Fitting a minibinder to the surface of lumazine synthase

This site poses a problem of mixed chemistry. Helices, strands and loops place greasy side chains beside charged groups and accessible backbone atoms, and a binder must cover them without burying a polar group that has no partner. The target is bacterial 6,7-dimethyl-8-ribityllumazine synthase, an enzyme of riboflavin biosynthesis. All structures and outcomes here are computed, and no binding was measured.

Target sequence: MTSLEQNHAETHYQLRSCSSKEVHIAIAVAEWNNDITFALRDGALAALEASGVPTENIKVAYVPGAFELTYAAASFLQAETLYDAVIILGCVIRGETSHYDCICDGVSYGITSLNRNASAPVIFGLVTTENKQQALDRAGGKLGNKGTEAALTALKMIDFSCEINQ

Starting binder, 68 residues: SMEEEIRKFAEELGFTEEEYERMMELIKNGDFEGLYEFIKEKDPDIDLADILNFIVMAMRYKEALENQ

Structure prediction before any mutation:
């Protein structure tokens, strides 16, 4: 029964504990598999803008591949702008590389390690699949858009942070 | 609330109350590697982003409990 899943059906999130106009988001996009990752980016941007985050408050940066997303996230966390969340967007398809497990593990551990002490949450928009059709299904296809889901997750985490700091 | 989101995730995966209590123990103890393995054992086919984003949420929940 996946027809009622909030993350799969949601297109926006209404912040309740702070103003969307004051939210700042950083997005790191891997260029490897860019037909997938750019669809993830577009889904994330659409969800943030539909949720009232001003376009000028969203910073998008690009790195070569999924492995570099940890560096990008760490860089955003150390930037002069204080981002309320960082979203990483990537795609790793097993059929394209014999190092699939290594790349997935490296990104997973790297980003999780950042999150243990980060001033802002780093949210995964990482598509990891056996083949390209499975990735397409998760990038605006029949299983939704993992970039959209990542953006909505980021907003929920920001809302929580605003609530506990009042 | 964050606790409501955590329970919703557990319900979607079909956790029993016993499994939910074990998961909450792992979160409160900061055993996020154990949490990853516990969830993966329950649903081996879970999308990686879903489990990792849940862990990020769990980390922030634990931090909030420590500040109460």
């Amino acid at each position: 029964m996946t027809s009622l899943e909030q993350n799969h059906a949601e297109t926006h999130y209404q912040l309740r504990s702070c103003s969307s106009k004051e939210v700042h988001i950083a997005i790191a996009v891997a260029e490897w598999n860019n037909d997938i990752t750019f669809a993830l980016r577009d889904g994330a941007l659409a969800a943030l803008e539909a949720s009232g985050v001003p376009t000028e408050n969203i910073k998008v940066a690009y790195v070569p591949g999924a492995f570099e997303l940890t560096y990008a996230a760490a860089s955003f966390l150390q930037a002069e702008t204080l981002y309320d969340a960082v979203i990483i967007l990537g795609c790793v398809i097993r059929g394209e590389t014999s190092h699939y497990d290594c790349i997935c593990d490296g990104v997973s551990y790297g980003i999780t390690s950042l999150n243990r002490n980060a001033s802002a949450p780093v949210i995964f928009g990482l598509v990891t699949t056996e083949n390209k059709q499975q990735a397409l299904d998760r990038a605006g296809g029949k299983l939704g858009n993992k970039g959209t889901e990542a953006a909505l997750t980021a907003l929920k985490m920001i809302d929580f942070s605003c609530e506990i700091n009042q | 609330s964050m606790e409501e989101e955590i329970r919703k995730f557990a319900e979607e995966l079909g956790f029993t109350e016993e499994e939910y209590e074990r998961m909450m123990e792992l979160i409160k103890n900061g055993d996020f590697e154990g949490l990853y393995e516990f969830i993966k054992e329950k649903d081996p086919d879970i999308d990686l982003a879903d489990i990792l984003n849940f862990i990020v949420m769990a980390m922030r929940y634990k931090e909030a409990l420590e500040n109460q």

The binder meets the target mainly through its fourth helix, helped by the preceding loop and its first helix. Each trial mutates the working design, the best so far, and is compared with it. Mutations always refer to the binder.

Q: What does M59I, in the fourth helix, do?

A: The design ranks lower. Isoleucine touches target N115 and R116 just as methionine does, and binder F32 gains contact with R116. The contacts do not explain the loss, though a flexible chain may fit here better than a branched one.

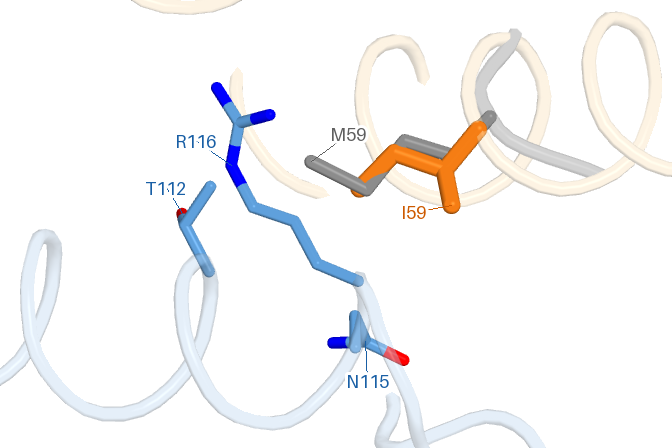
M59I near target N115 and R116, with the old side chain gray, the new one orange and target residues blue. These views use one predicted model apiece and draw its polar contacts as dashes; the text follows the consensus of the predictions, so the two can differ.

Q: What follows from L52A, earlier in that helix?

A: Predicted affinity is far lower. Leucine lies against target S108 and F124, while alanine reaches only F124. Trimming the side chain probably leaves a gap in the packing.

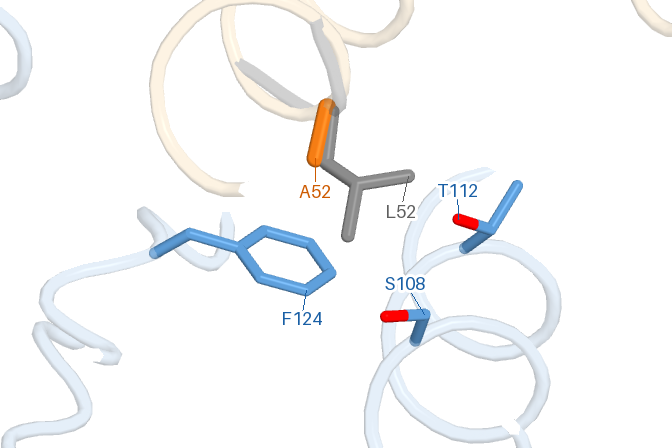
L52A near target S108 and F124.

Q: How do L52M and R60F, both in the fourth helix, fare together?

A: The result is a better predicted binder and becomes the working design. M52 keeps leucine's contacts. At 60, arginine's hydrogen bond to the backbone of target A118 disappears, but the ring keeps target M157 and adds N115, A120 and P121. Binder L48 gains target F124 as V56 loses it, and M59 gains target T112. Broader packing is a plausible cause, but this trial cannot divide the credit.

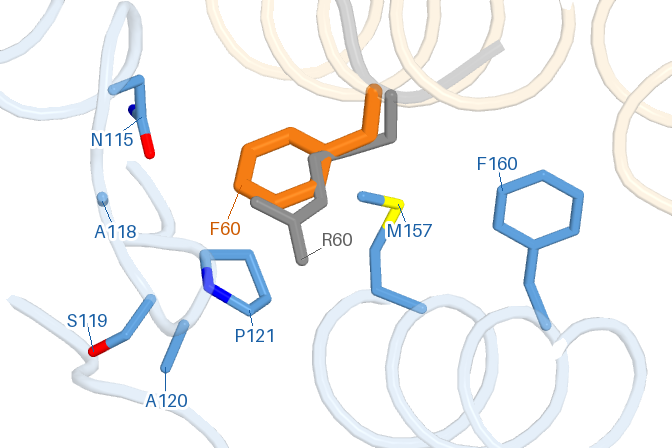
R60F among target N115, A118, A120, P121 and M157.

Q: What happens with the charge reversal E63R, late in the fourth helix?

A: The modelled interaction gets stronger, and R63 is carried forward. Glutamate has no consistent partner, whereas arginine hydrogen-bonds to the backbone of target N115 and A118. Backbone carbonyls need a donor, which arginine supplies and a carboxylate cannot.

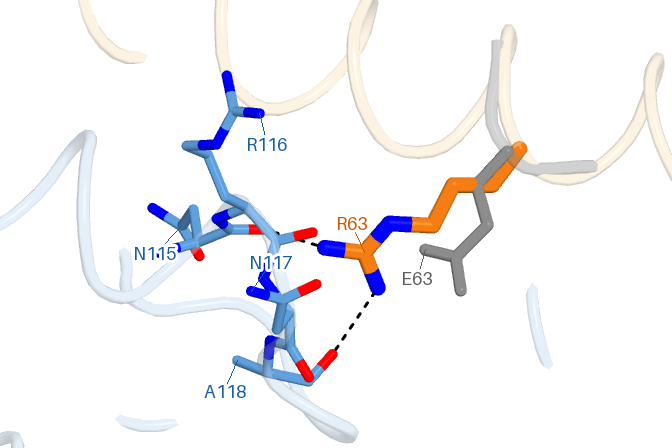
E63R beside target N115 and A118.

Q: What comes of D50Y with F60V, near opposite ends of that helix?

A: The design ranks far lower, and the binder sits differently on the target. D50 gives up its salt bridge to target K146, and the tyrosine meets target E5 instead. V60 retains only target M157. Binder D47 loses target R138 and some contact with K146, while the first helix finds target T2 and S3. Either mutation could be responsible.

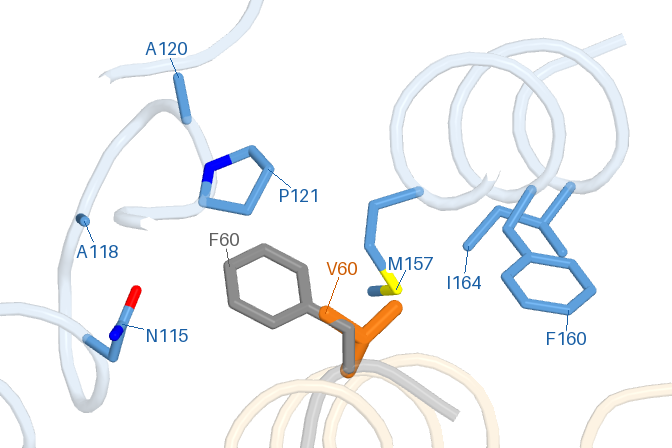
F60V near target N115, A120, P121 and M157.

Q: What is the effect of V56I, midway along the fourth helix?

A: Predicted affinity is higher, so I56 joins the working design. Both residues rest against target N115, and the contacts offer no explanation. The extra carbon may simply fill the space more snugly.

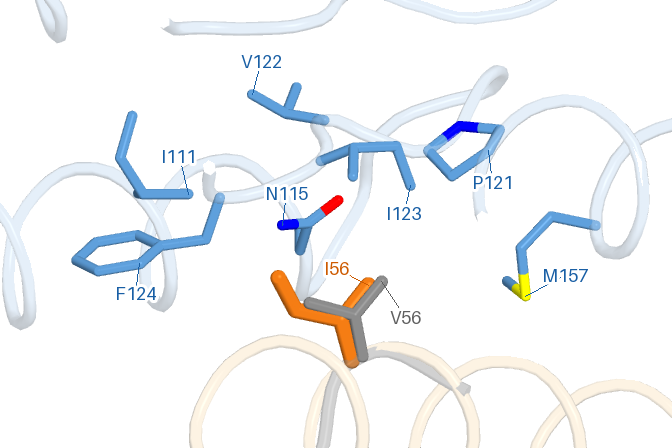
V56I near target N115, I123 and F124.

Q: How does F60L compare with the working design?

A: It is a poorer predicted binder. Leucine keeps target M157 and picks up F160, but leaves N115, A120 and P121. Nearby, binder N53 gains target T153, and I56 gains M157 as M2 loses it. Hydrophobicity alone seems insufficient without the ring's breadth.

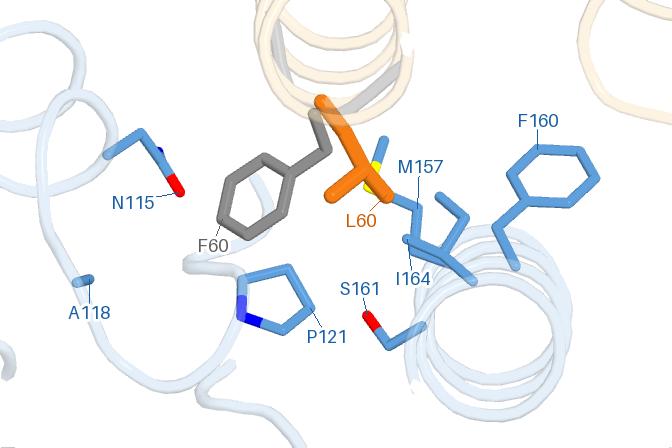
F60L near target N115, P121, M157 and F160.

Q: What about L13Y, in the first helix?

A: The ranking is about the same, and L13 stays. Leucine touches target L4, while tyrosine finds no lasting partner, suggesting that this contact contributes little.

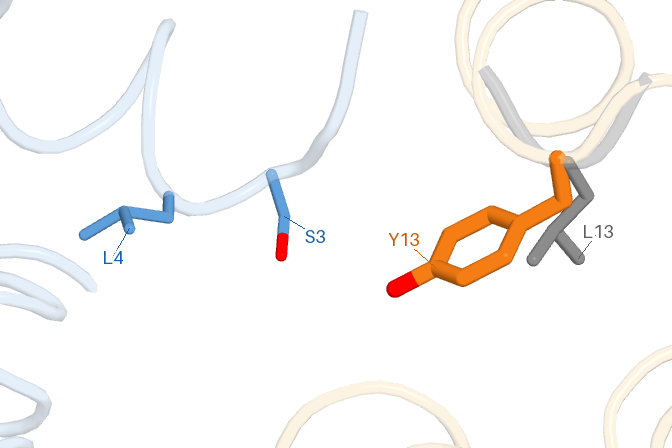
L13Y beside target S3 and L4.

Q: What do D45L in the loop and A49L in the fourth helix do together?

A: Predicted affinity is essentially unchanged, and neither is kept. Position 45 only grazes the target's N-terminus with either residue. Alanine at 49 brushes target F124 and L126, whereas leucine settles against these, V127 and K146. Binder D47 loses some packing with K146, which may offset the added contact.

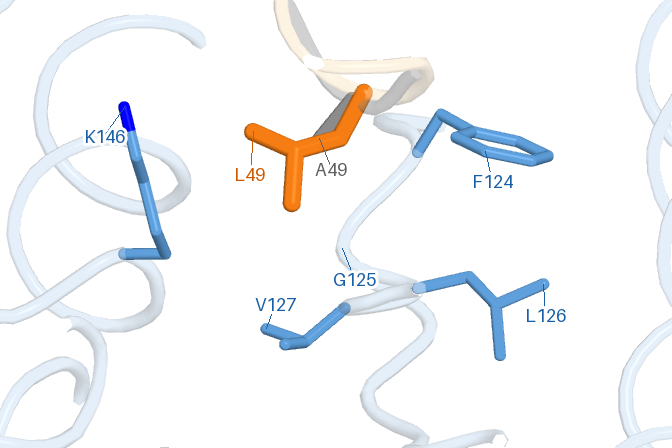
A49L near target F124, L126, V127 and K146.

Q: How does the loop mutation D43Y fare with L48G, early in the fourth helix?

A: The modelled interaction gets weaker. Y43 loses aspartate's contact with target T2, G48 scarcely reaches the target F124 that leucine covers, and binder D47 loses packing with target R138. Glycine removes nonpolar surface and can loosen a helix, but its share of the loss is uncertain.

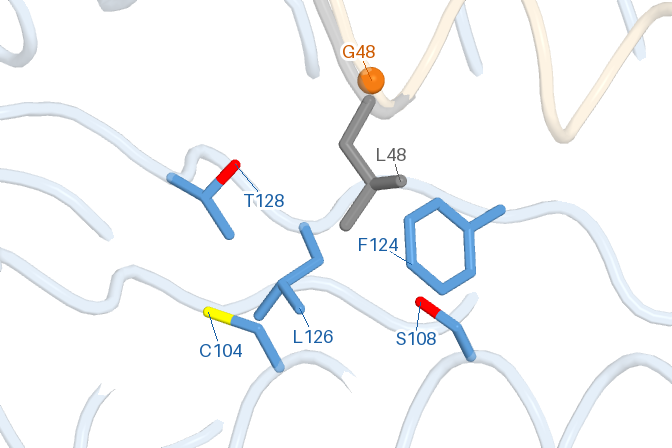
L48G near target F124, L126 and T128.

Q: What results from A49G with N53H, a helical turn apart?

A: This is a much poorer predicted binder. Glycine loses alanine's faint contact with target L126. Histidine preserves asparagine's packing and backbone hydrogen bond with target F124 and adds I123 and T153, while peripheral contacts shuffle. The contacts give no clear cause; a crowding ring or a helix loosened by glycine could contribute.

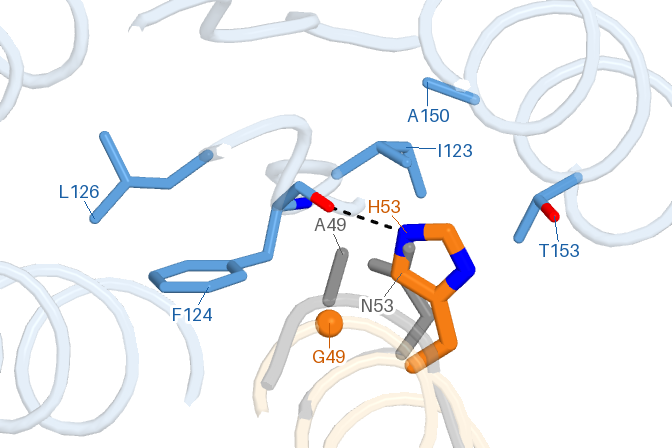
N53H and A49G near target I123, F124, L126 and T153.

Q: What does Y61F, late in the fourth helix, do?

A: The design ranks about level, so Y61 remains. Either ring only skims target F160, and binder L13 slips off target L4. The hydroxyl appears to matter little.

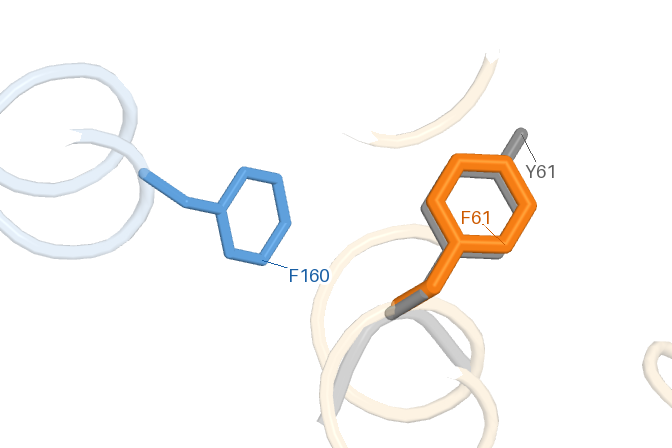
Y61F beside target F160.

Q: What happens when D45L is paired with A64Y, near the binder's C-terminus?

A: The modelled interaction holds about steady, and neither is adopted. L45 loses aspartate's slight contact with target T2. Tyrosine keeps alanine's contact with target F160 and extends to I164, while binder N53 gains target T153. This edge seems to tolerate bulk without clearly rewarding it.

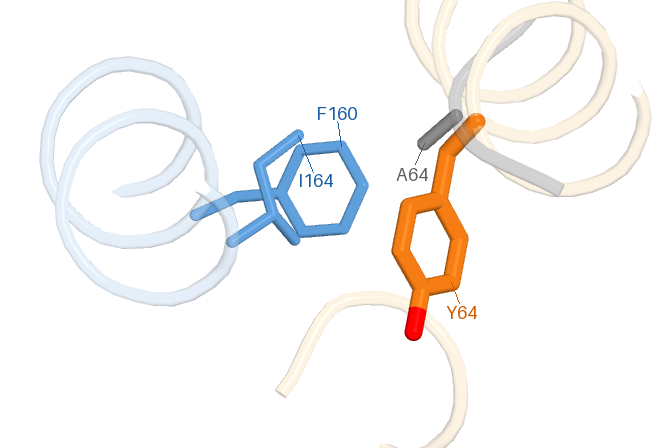
A64Y beside target F160 and I164.

Q: What is the effect of F60R, which restores the starting residue?

A: Predicted affinity is lower. Arginine hydrogen-bonds to the backbone of target A118 and S119 and keeps the ring's contacts with A120, P121 and M157, though not N115. The bonds may not repay the cost of stripping water from a charge. This single mutation supports a role for F60 in the earlier gain with L52M.

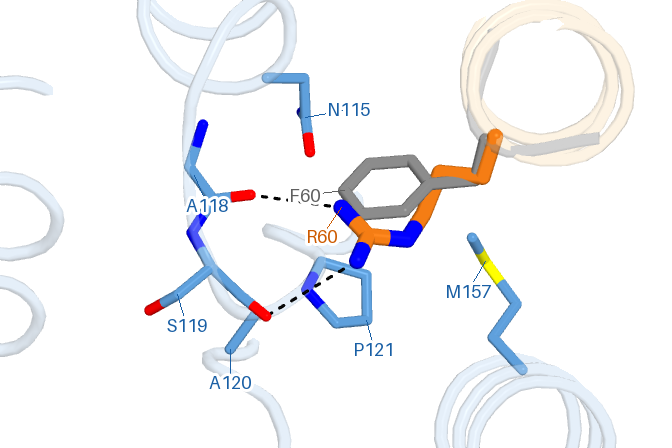
F60R among target A118, S119, A120, P121 and M157.

Q: How does L13V fare in the first helix?

A: Predicted affinity hardly moves, and the working design stands. Valine, like tyrosine, lets go of target L4, again suggesting a dispensable contact.

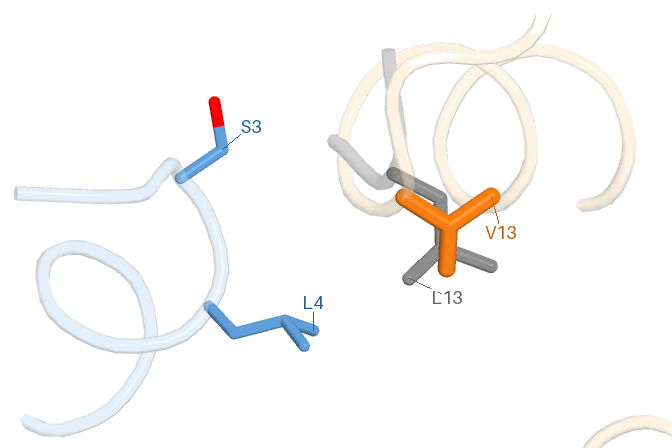
L13V beside target S3 and L4.

Q: What follows from K8R in the first helix with N53I in the fourth?

A: The modelled interaction gets much weaker. Either residue at 8 puts positive charge near target K156. Isoleucine at 53 keeps target F124 and adds I123 and T153, but cannot make asparagine's hydrogen bond to the F124 backbone. That loss may matter, yet the histidine design kept the bond and also fell sharply. Fit may count too, although neither replacement is tested alone.

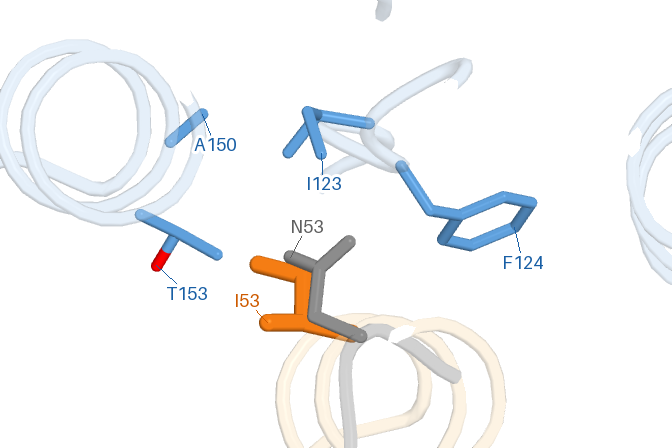
N53I near target I123, F124 and T153.

Q: What do F60L and R63E do in combination?

A: The design ranks lower. Leucine again trades target N115, A120 and P121 for F160. Glutamate only brushes target R116, and arginine's backbone bonds to target N115 and A118 vanish. Both losses agree with the single mutations at these positions.

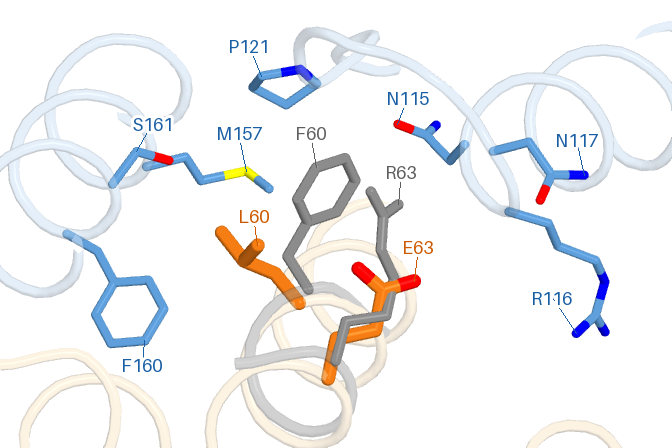
F60L and R63E near target N115, R116, P121 and M157.

Q: What comes of L48I with F60G, both in the fourth helix?

A: Predicted affinity is far lower. I48 keeps target F124 and adds T128, but G60 gives up the ring's packing and merely grazes target M157 and F160. Binder R63 also loses its bond to target A118, despite new contacts from A49, N53 and I56. Given the other results at 60, the missing ring is the likelier cause, though L48I is not tested alone.

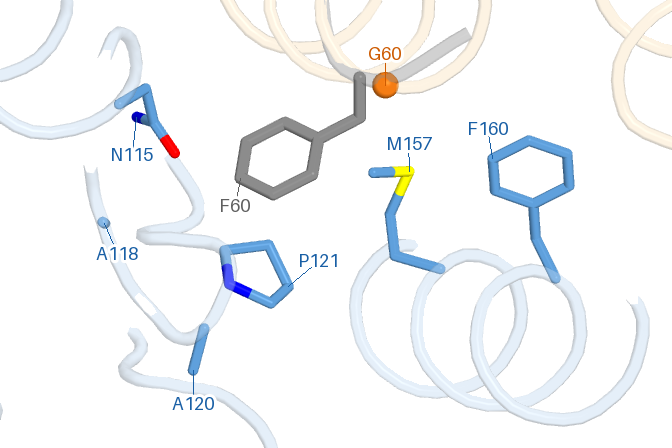
F60G near target N115, A120, P121 and M157.

Q: What does L48N do by itself?

A: It gives a poorer predicted binder. Leucine sits against target F124, whereas asparagine makes only glancing contact with S108, F124 and T128. A polar amide is probably a worse partner for that aromatic face.

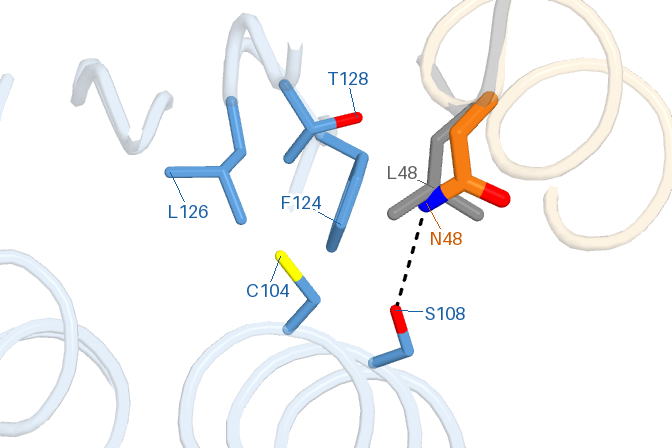
L48N near target S108, F124 and T128.

The best design overall carries L52M, V56I, R60F and E63R. It ranks far higher than the start, and its interface is predicted with confidence.

Final binder: SMEEEIRKFAEELGFTEEEYERMMELIKNGDFEGLYEFIKEKDPDIDLADIMNFIIMAMFYKRALENQ

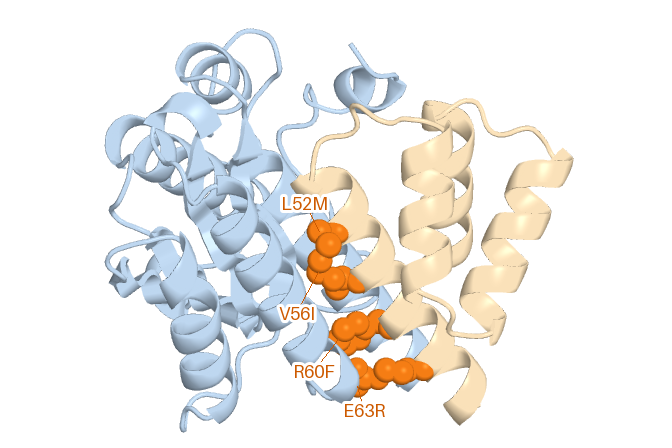
The final complex, with the target pale blue, the binder pale orange and the side chains that differ from the start as orange spheres.

For this target, the predictions favor a helix with well-fitted nonpolar side chains: leucine at binder 48 against target F124, methionine or leucine at 52 across S108 and F124, isoleucine at 56 against N115, and methionine at 59 along T112, N115 and R116. At binder 60 they favor phenylalanine, spanning target N115, A120, P121 and M157, over every alternative tried.

Among polar contacts, they favor arginine at binder 63, donating to the backbone of target N115 and A118. With less certainty, they support keeping binder N53 at the target F124 backbone and D50 at K146. Binder D47, paired with target R138 and K146, is never mutated.

The predictions argue against alanine at binder 52, asparagine at 48, isoleucine at 59, glutamate at 63 and a smaller or charged residue at 60. Every design with a new glycine in the fourth helix ranks lower, though each carries another mutation. Changes at binder 13, 45 and 61, and added bulk at 49 or 64, bring no clear predicted gain.